We start with a nanobody modelled against a bacterial plasmid stabilization system protein, with its binding loops resting on a largely helical surface.

The target sequence is: MREISFSSSFKRSFKKRIKGNVDLEAKFWQKVERFTADPFDQSLKTHKLSGKLDELWSFSVDYDARVLFYFTDEGNAVFVDIGSHDEVY

The starting nanobody is: EVQLVESGGGVVQPGGSLRLSCAASGFSIDSYFMYWYRQAAGIERELIASISPLGTTNYVDSVKGRFTISRDNSENTMYLQMNSLRAEDTGLYYCATSSIRRPREISVWGQGTLVTVSS

This is the structural model for those sequences.
């Protein structure tokens, strides 16, 4: 069973990001549902980040928002940030 | 065993306040959507308030501004603060959860706590 945890930094970024964007949270939970079924579902556009962000991945919430996360040894996921491409990379 | 136990219901006069509690056991509420439903006599159970794992709340219009849903993850408990109560708020109040895996499916229901608003 894959569990998802939200870091303190993720929670702060999430609250900041949804301010004034009421549809973003609905899209986020829709994508998280897909993520729990298959983190590599094509609609998520999941990518491993290179070099300096070792073992981090991202997936797309919408055209302007991505989630940064990593997998634990148990195969669970920890979400650590959300924002635009420029903000999270 | 996953359980939800409501408390805090009772008899209150119109304009009064009550605070309902929903204590969870057998799981951590951190990663769950939490809901309050209400059932008046002769009516199907209706969703009245929700709170996401990340703290976003939603309410039906009939309770907006009067009711406040909140969660305290350290106590593994959800609350419903009900203010300015009216006779139409009388009913059986249930807490419920869904997981982020299957957010549209209620996984656990409480047994309900009765709220009666009468003079």
């Amino acid at each position: 069973m894959r569990e998802i945890s939200f870091s303190s930094s993720f929670k702060r970024s999430f609250k900041k990001r949804i301010k004034g964007n009421v549809d973003l949270e609905a899209k986020f939970w829709q994508k998280v549902e897909r993520f729990t079924a298959d983190p590599f579902d094509q609609s998520l556009k999941t990518h491993k980040l290179s070099g300096k962000l070792d073992e981090l991945w991202s997936f797309s919430v919408d055209y302007d928002a991505r989630v940064l996360f990593y997998f634990t040894d148990e195969g669970n996921a920890v979400f650590v940030d959300i924002g635009s491409h420029d903000e999270v990379y | 065993e996953v359980q939800l136990v409501e408390s805090g219901g009772g008899v209150v006069q119109p304009g009064g306040s009550l605070r309902l509690s929903c204590a969870a056991s057998g799981f951590s509420i951190d990663s769950y959507f939490m809901y309050w439903y209400r059932q008046a006599a002769g009516i199907e159970r209706e969703l009245i308030a929700s709170i996401s794992p990340l703290g976003t709340t939603n309410y039906v219009d009939s309770v907006k501004g009067r009711f406040t849903i909140s969660r305290d993850n350290s106590e593994n408990t959800m609350y419903l603060q009900m203010n300015s109560l009216r006779a139409e708020d009388t009913g059986l109040y249930y807490c419920a959860t869904s997981s982020i895996r299957r957010p549209r499916e209620i996984s656990v229901w409480g047994q309900g706590t009765l709220v009666t608003v009468s003079s």

Every structure and every verdict on binding here comes from a prediction, not a measurement. Residues are numbered sequentially along each chain, with no antibody scheme.

The binder's Phe33 in CDR1, Ser52, Pro53 and Leu54 in CDR2, and Ile100 in CDR3 gather around target Trp29. Farther out, binder Thr56 hydrogen-bonds to target Glu25, and binder Arg104 forms a salt bridge with target Glu33. Each mutant is built on the best design so far and compared with it. We'll call that design the reference.

Against the reference, Thr56→Ala likely loses on binding. The threonine lies against target Glu25 and hydrogen-bonds to it. Alanine has no hydroxyl to offer that carboxylate, which may explain the loss, though the mutant cannot be placed reliably on the target.

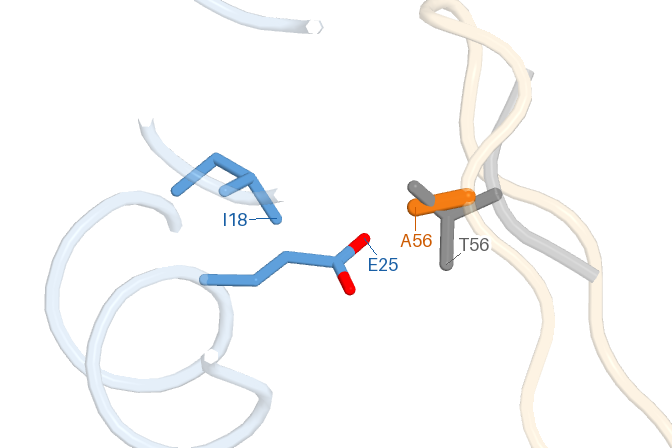
Thr56→Ala beside target Ile18 and Glu25, with the old side chain gray, the new one orange and target residues blue. Throughout, dashed lines are the polar contacts of just the one model drawn; the text counts only contacts that most of the models share.

When we make Ile100→Pro, predicted affinity falls sharply. Isoleucine covers a hydrophobic patch made of target Ile4, Trp29 and Val32. We have no dependable pose for the mutant, but proline probably covers less of that patch and may also bend CDR3.

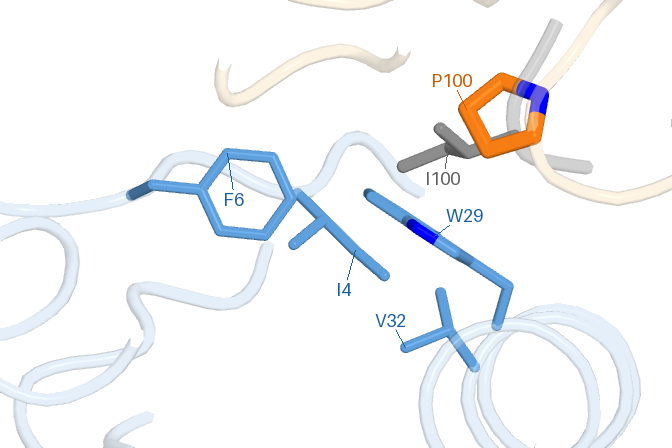
Ile100→Pro laid onto the reference pose, with target Ile4, Phe6, Trp29 and Val32.

As far as binding goes, Leu54→Asp is predicted to be highly detrimental. The leucine nestles among target Phe6, Phe10, Phe14, Phe28 and Trp29. The mutant's placement is uncertain, but burying a carboxylate among those rings would presumably cost it its water with little in return.

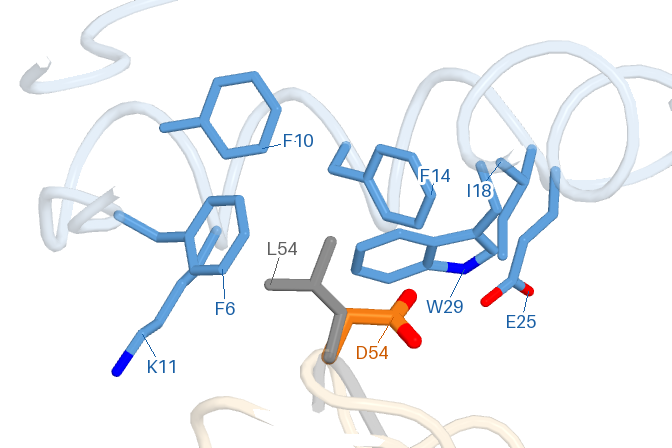
Leu54→Asp overlaid on the reference pose, among target residues including Phe6, Phe10, Phe14 and Trp29.

Next door, Pro53→Glu likely loses heavily to the reference. Proline rests against target Trp29, and with glutamate no clear binding arrangement emerges. A compact, nonpolar ring that also shapes CDR2 plausibly suits this spot better than a flexible, charged chain.

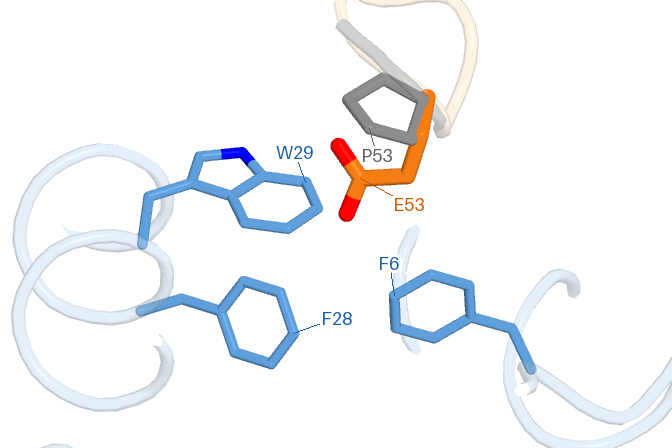
Pro53→Glu on the reference pose, near target Phe6, Phe28 and Trp29.

With Phe33→Tyr, the binder's computed affinity slips. The phenylalanine meets target Trp29, ring against ring, and tyrosine adds only a hydroxyl. Perhaps that group lacks room or a partner, but without a trustworthy pose we cannot tell.

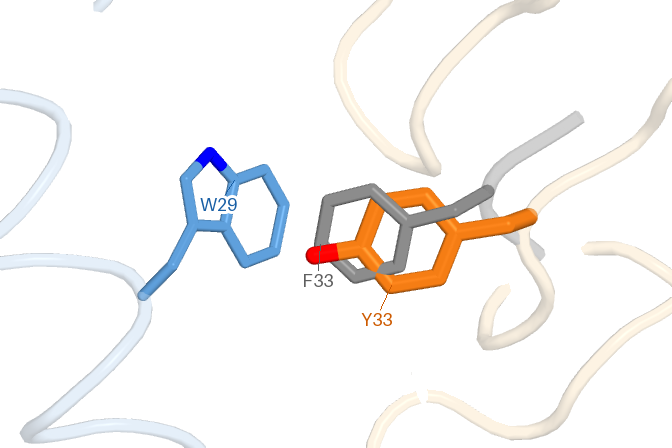
Phe33→Tyr next to target Trp29.

For binding the target, Pro103→Ile is predicted to be beneficial. Proline at this CDR3 position touches target Glu33. Isoleucine reaches target Trp29, while its backbone hydrogen-bonds to Glu33. Replacing proline frees a backbone NH, so both the bond and the new hydrophobic contact may contribute. This mutant becomes our reference.

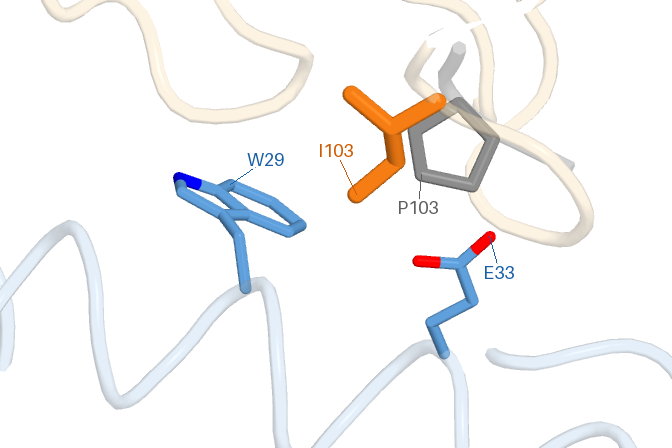
Pro103→Ile with target Trp29 and Glu33.

Against that new reference, Arg101→Pro likely loses by a wide margin. This CDR3 arginine lies along target Met1 and Thr36 and hydrogen-bonds to the backbone of target Arg2. The mutant has no settled position, and proline may restrict the loop where it needs to adapt.

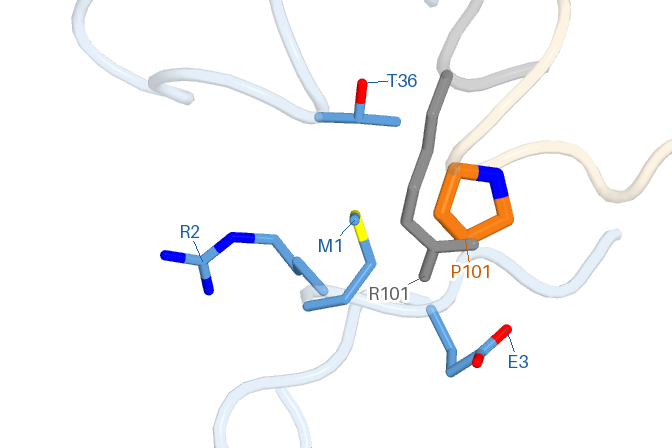
Arg101→Pro near target Met1, Arg2, Glu3 and Thr36.

When Phe33→Trp is made, modelled affinity drops steeply. Phenylalanine sits against target Trp29, and we cannot say with confidence where its replacement goes. Taken with the tyrosine result, this suggests a space that accepts a plain phenyl ring and little more.

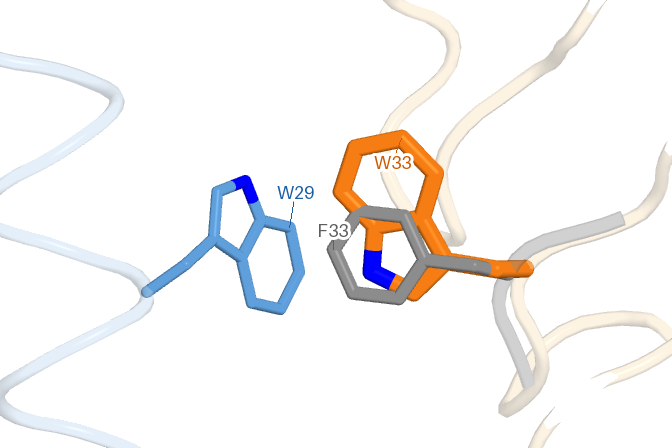
Phe33→Trp beside target Trp29.

In binding terms, Ile100→Asp together with Ile103→Phe is predicted to be very harmful. In the reference, binder Ile100 touches target Ile4, Trp29, Val32 and Thr36, while binder Ile103 meets Trp29 and bonds through its backbone to target Glu33. The double mutant yields no reliable pose. A charge on the hydrophobic patch and a bulky ring nearby are both suspects, and we cannot separate them.

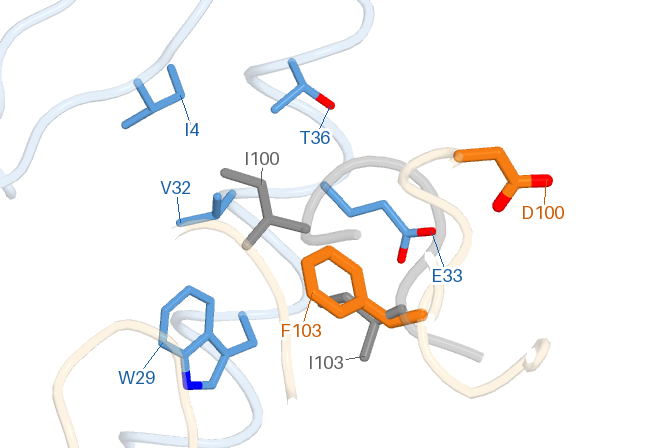
Ile100→Asp and Ile103→Phe laid onto the reference pose, with target Ile4, Trp29, Val32, Glu33 and Thr36.

Compared with the reference, Arg101→Trp likely binds far less well. Arginine's contacts with target Met1, Arg2 and Thr36 give way to an uncertain arrangement. A broad, rigid indole may fail to fit where a slender, flexible chain can.

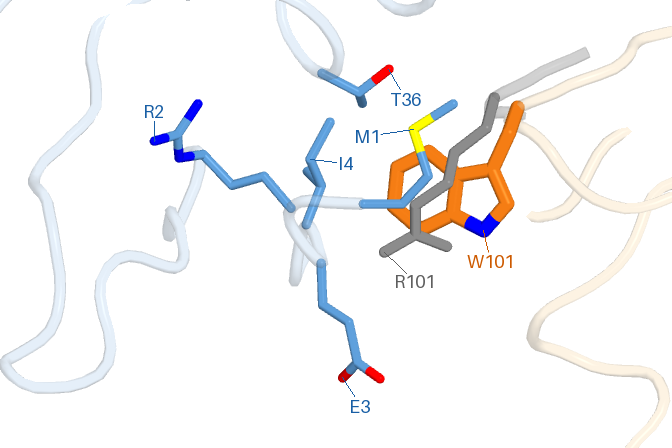
Arg101→Trp among target Met1, Arg2, Glu3, Ile4 and Thr36.

With Pro53→Trp, expected affinity plunges. Proline lies against target Trp29, whereas the tryptophan mutant cannot be positioned with any assurance. Since both a charged and an aromatic replacement do poorly, proline's small size or its hold on the backbone probably matters.

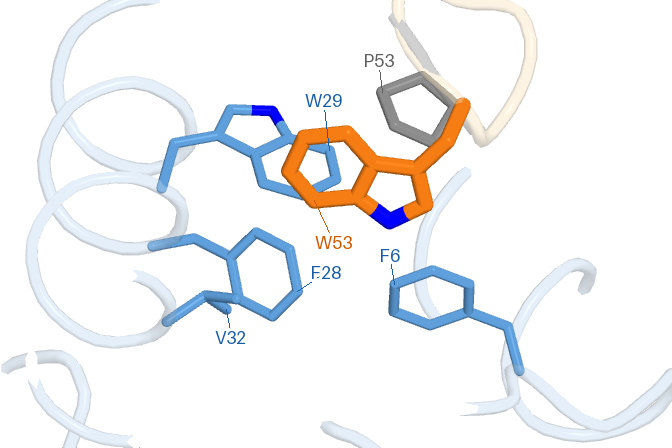
Pro53→Trp overlaid on the reference pose, with target Phe6, Phe28, Trp29 and Val32.

As for binding the target, Arg101→Ser is predicted to help. Serine keeps the contacts with target Met1 and Thr36 but gives up the hydrogen bond to target Arg2, and binder Ile100 loses touch with Thr36. These contacts don't explain the gain, although a small side chain may be easier to accommodate. We carry Ser101 forward with Ile103.

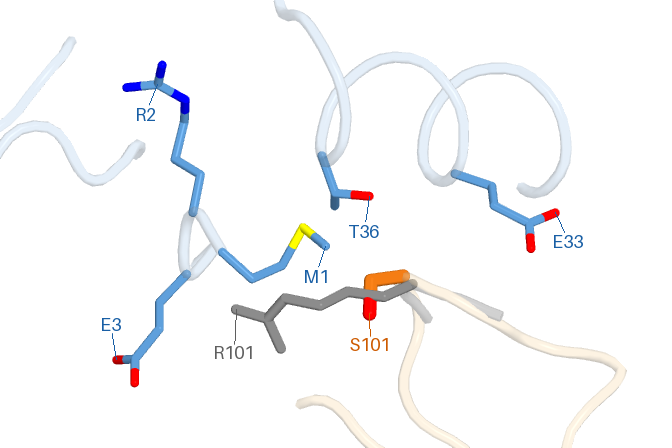
Arg101→Ser with target Met1, Arg2, Glu3, Glu33 and Thr36.

Tried again on this updated reference, Phe33→Tyr likely loses badly on binding. Phenylalanine still contacts target Trp29, and the tyrosine version again lacks a convincing pose. The changes in CDR3 apparently do nothing to make the hydroxyl welcome.

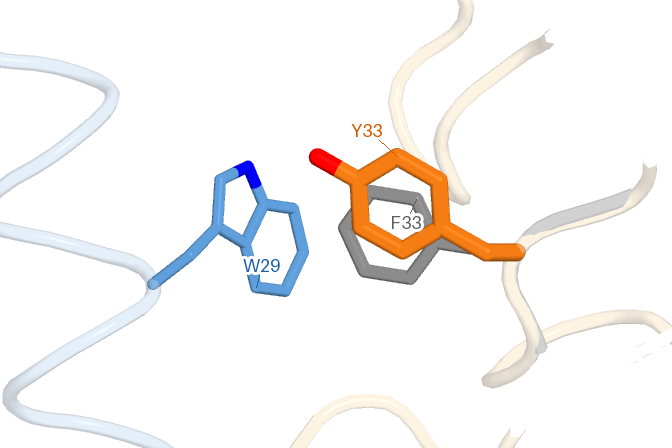
Phe33→Tyr laid onto the reference pose, beside target Trp29.

When we make Ser101→Tyr, predicted affinity falls a long way. Tyrosine retains serine's contacts with target Met1 and Thr36, adds target Glu3, and hydrogen-bonds to the backbone of target Ile4. Those additions don't account for the loss. As with tryptophan here, fitting a large ring may carry a cost of its own.

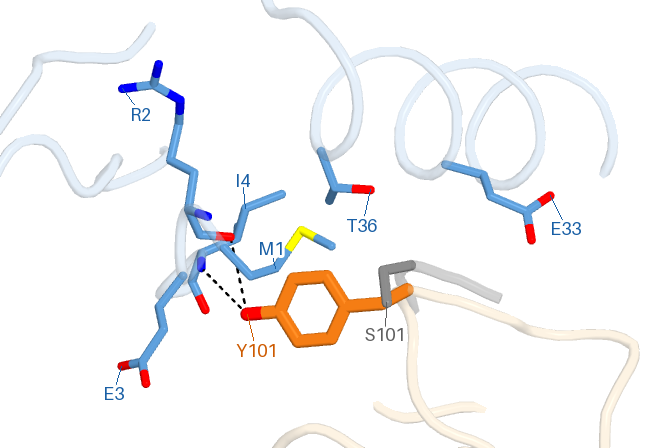
Ser101→Tyr among target Met1, Arg2, Glu3, Ile4, Glu33 and Thr36.

As far as binding goes, Ile103→Tyr is computed to be strongly detrimental. Tyrosine still touches target Trp29 and also lies against target Gln30 and Glu33, but the backbone bond to Glu33 disappears. Elsewhere, binder Glu105 comes close to Glu33, pairing like charges, and binder Ser31 loses a hydrogen bond to the backbone of target Ile4. The larger ring seems to disturb the wider interface.

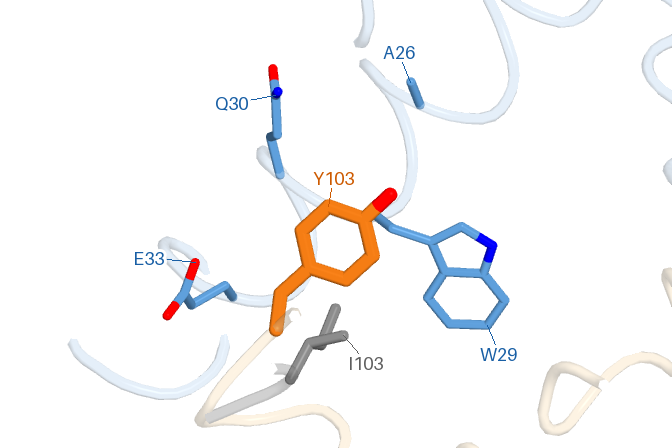
Ile103→Tyr with target Ala26, Trp29, Gln30 and Glu33.

Against the reference, Ser31→Asn together with Ser52→Thr likely wins on binding by a large margin. In CDR1, asparagine preserves serine's hydrogen bond to the backbone of target Ile4 and also nestles against that residue. In CDR2, threonine stays on target Trp29 and brings an extra methyl group. Binder Ile100 regains target Thr36, and binder Ile103 now leans on target Glu33. This suggests a snugger fit overall, though neither change can take the credit alone. We keep both.

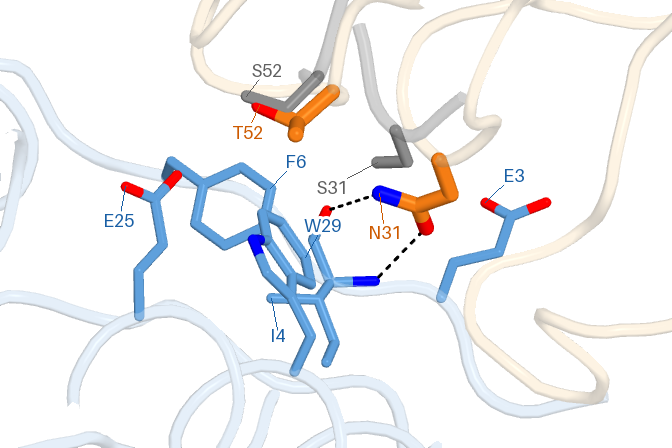
Ser31→Asn and Ser52→Thr with target Glu3, Ile4, Phe6, Glu25 and Trp29.

That makes our best design the one carrying Ser31→Asn, Ser52→Thr, Arg101→Ser and Pro103→Ile. It is predicted to bind far better than the starting nanobody, and its interface is modelled with confidence.

Its sequence is: EVQLVESGGGVVQPGGSLRLSCAASGFSIDNYFMYWYRQAAGIERELIASITPLGTTNYVDSVKGRFTISRDNSENTMYLQMNSLRAEDTGLYYCATSSISRIREISVWGQGTLVTVSS

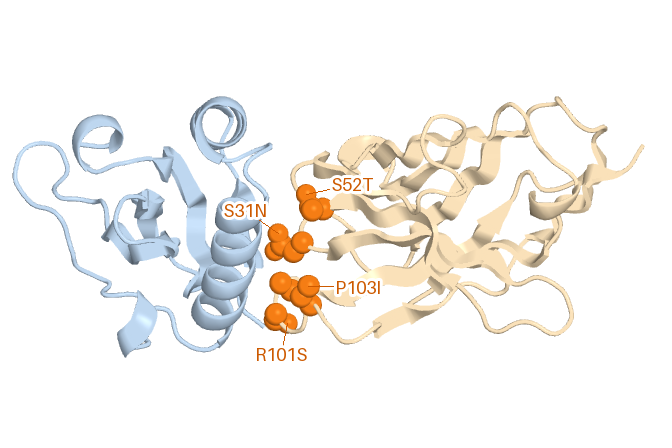
The whole final complex, with the target pale blue, the binder pale orange and side chains that differ from the start as orange spheres.

So what does this target want from a binder? The predictions favor a close, mostly nonpolar fit around target Trp29. On the binder, that means a plain phenyl ring at 33, a compact proline at 53, and branched aliphatic side chains at 54, 100 and 103, with the backbone at 103 free to bond to target Glu33.

Around that core, they favor modest polar side chains on the binder: Thr56 offering a hydroxyl to target Glu25, a small Ser101 by target Met1, and, as a pair, Asn31 at target Ile4 with Thr52 at Trp29. They argue against acidic residues in the core, proline at 100 or 101, and large aromatic replacements at 33, 53, 101 or 103, even where a bigger ring touches more of the target.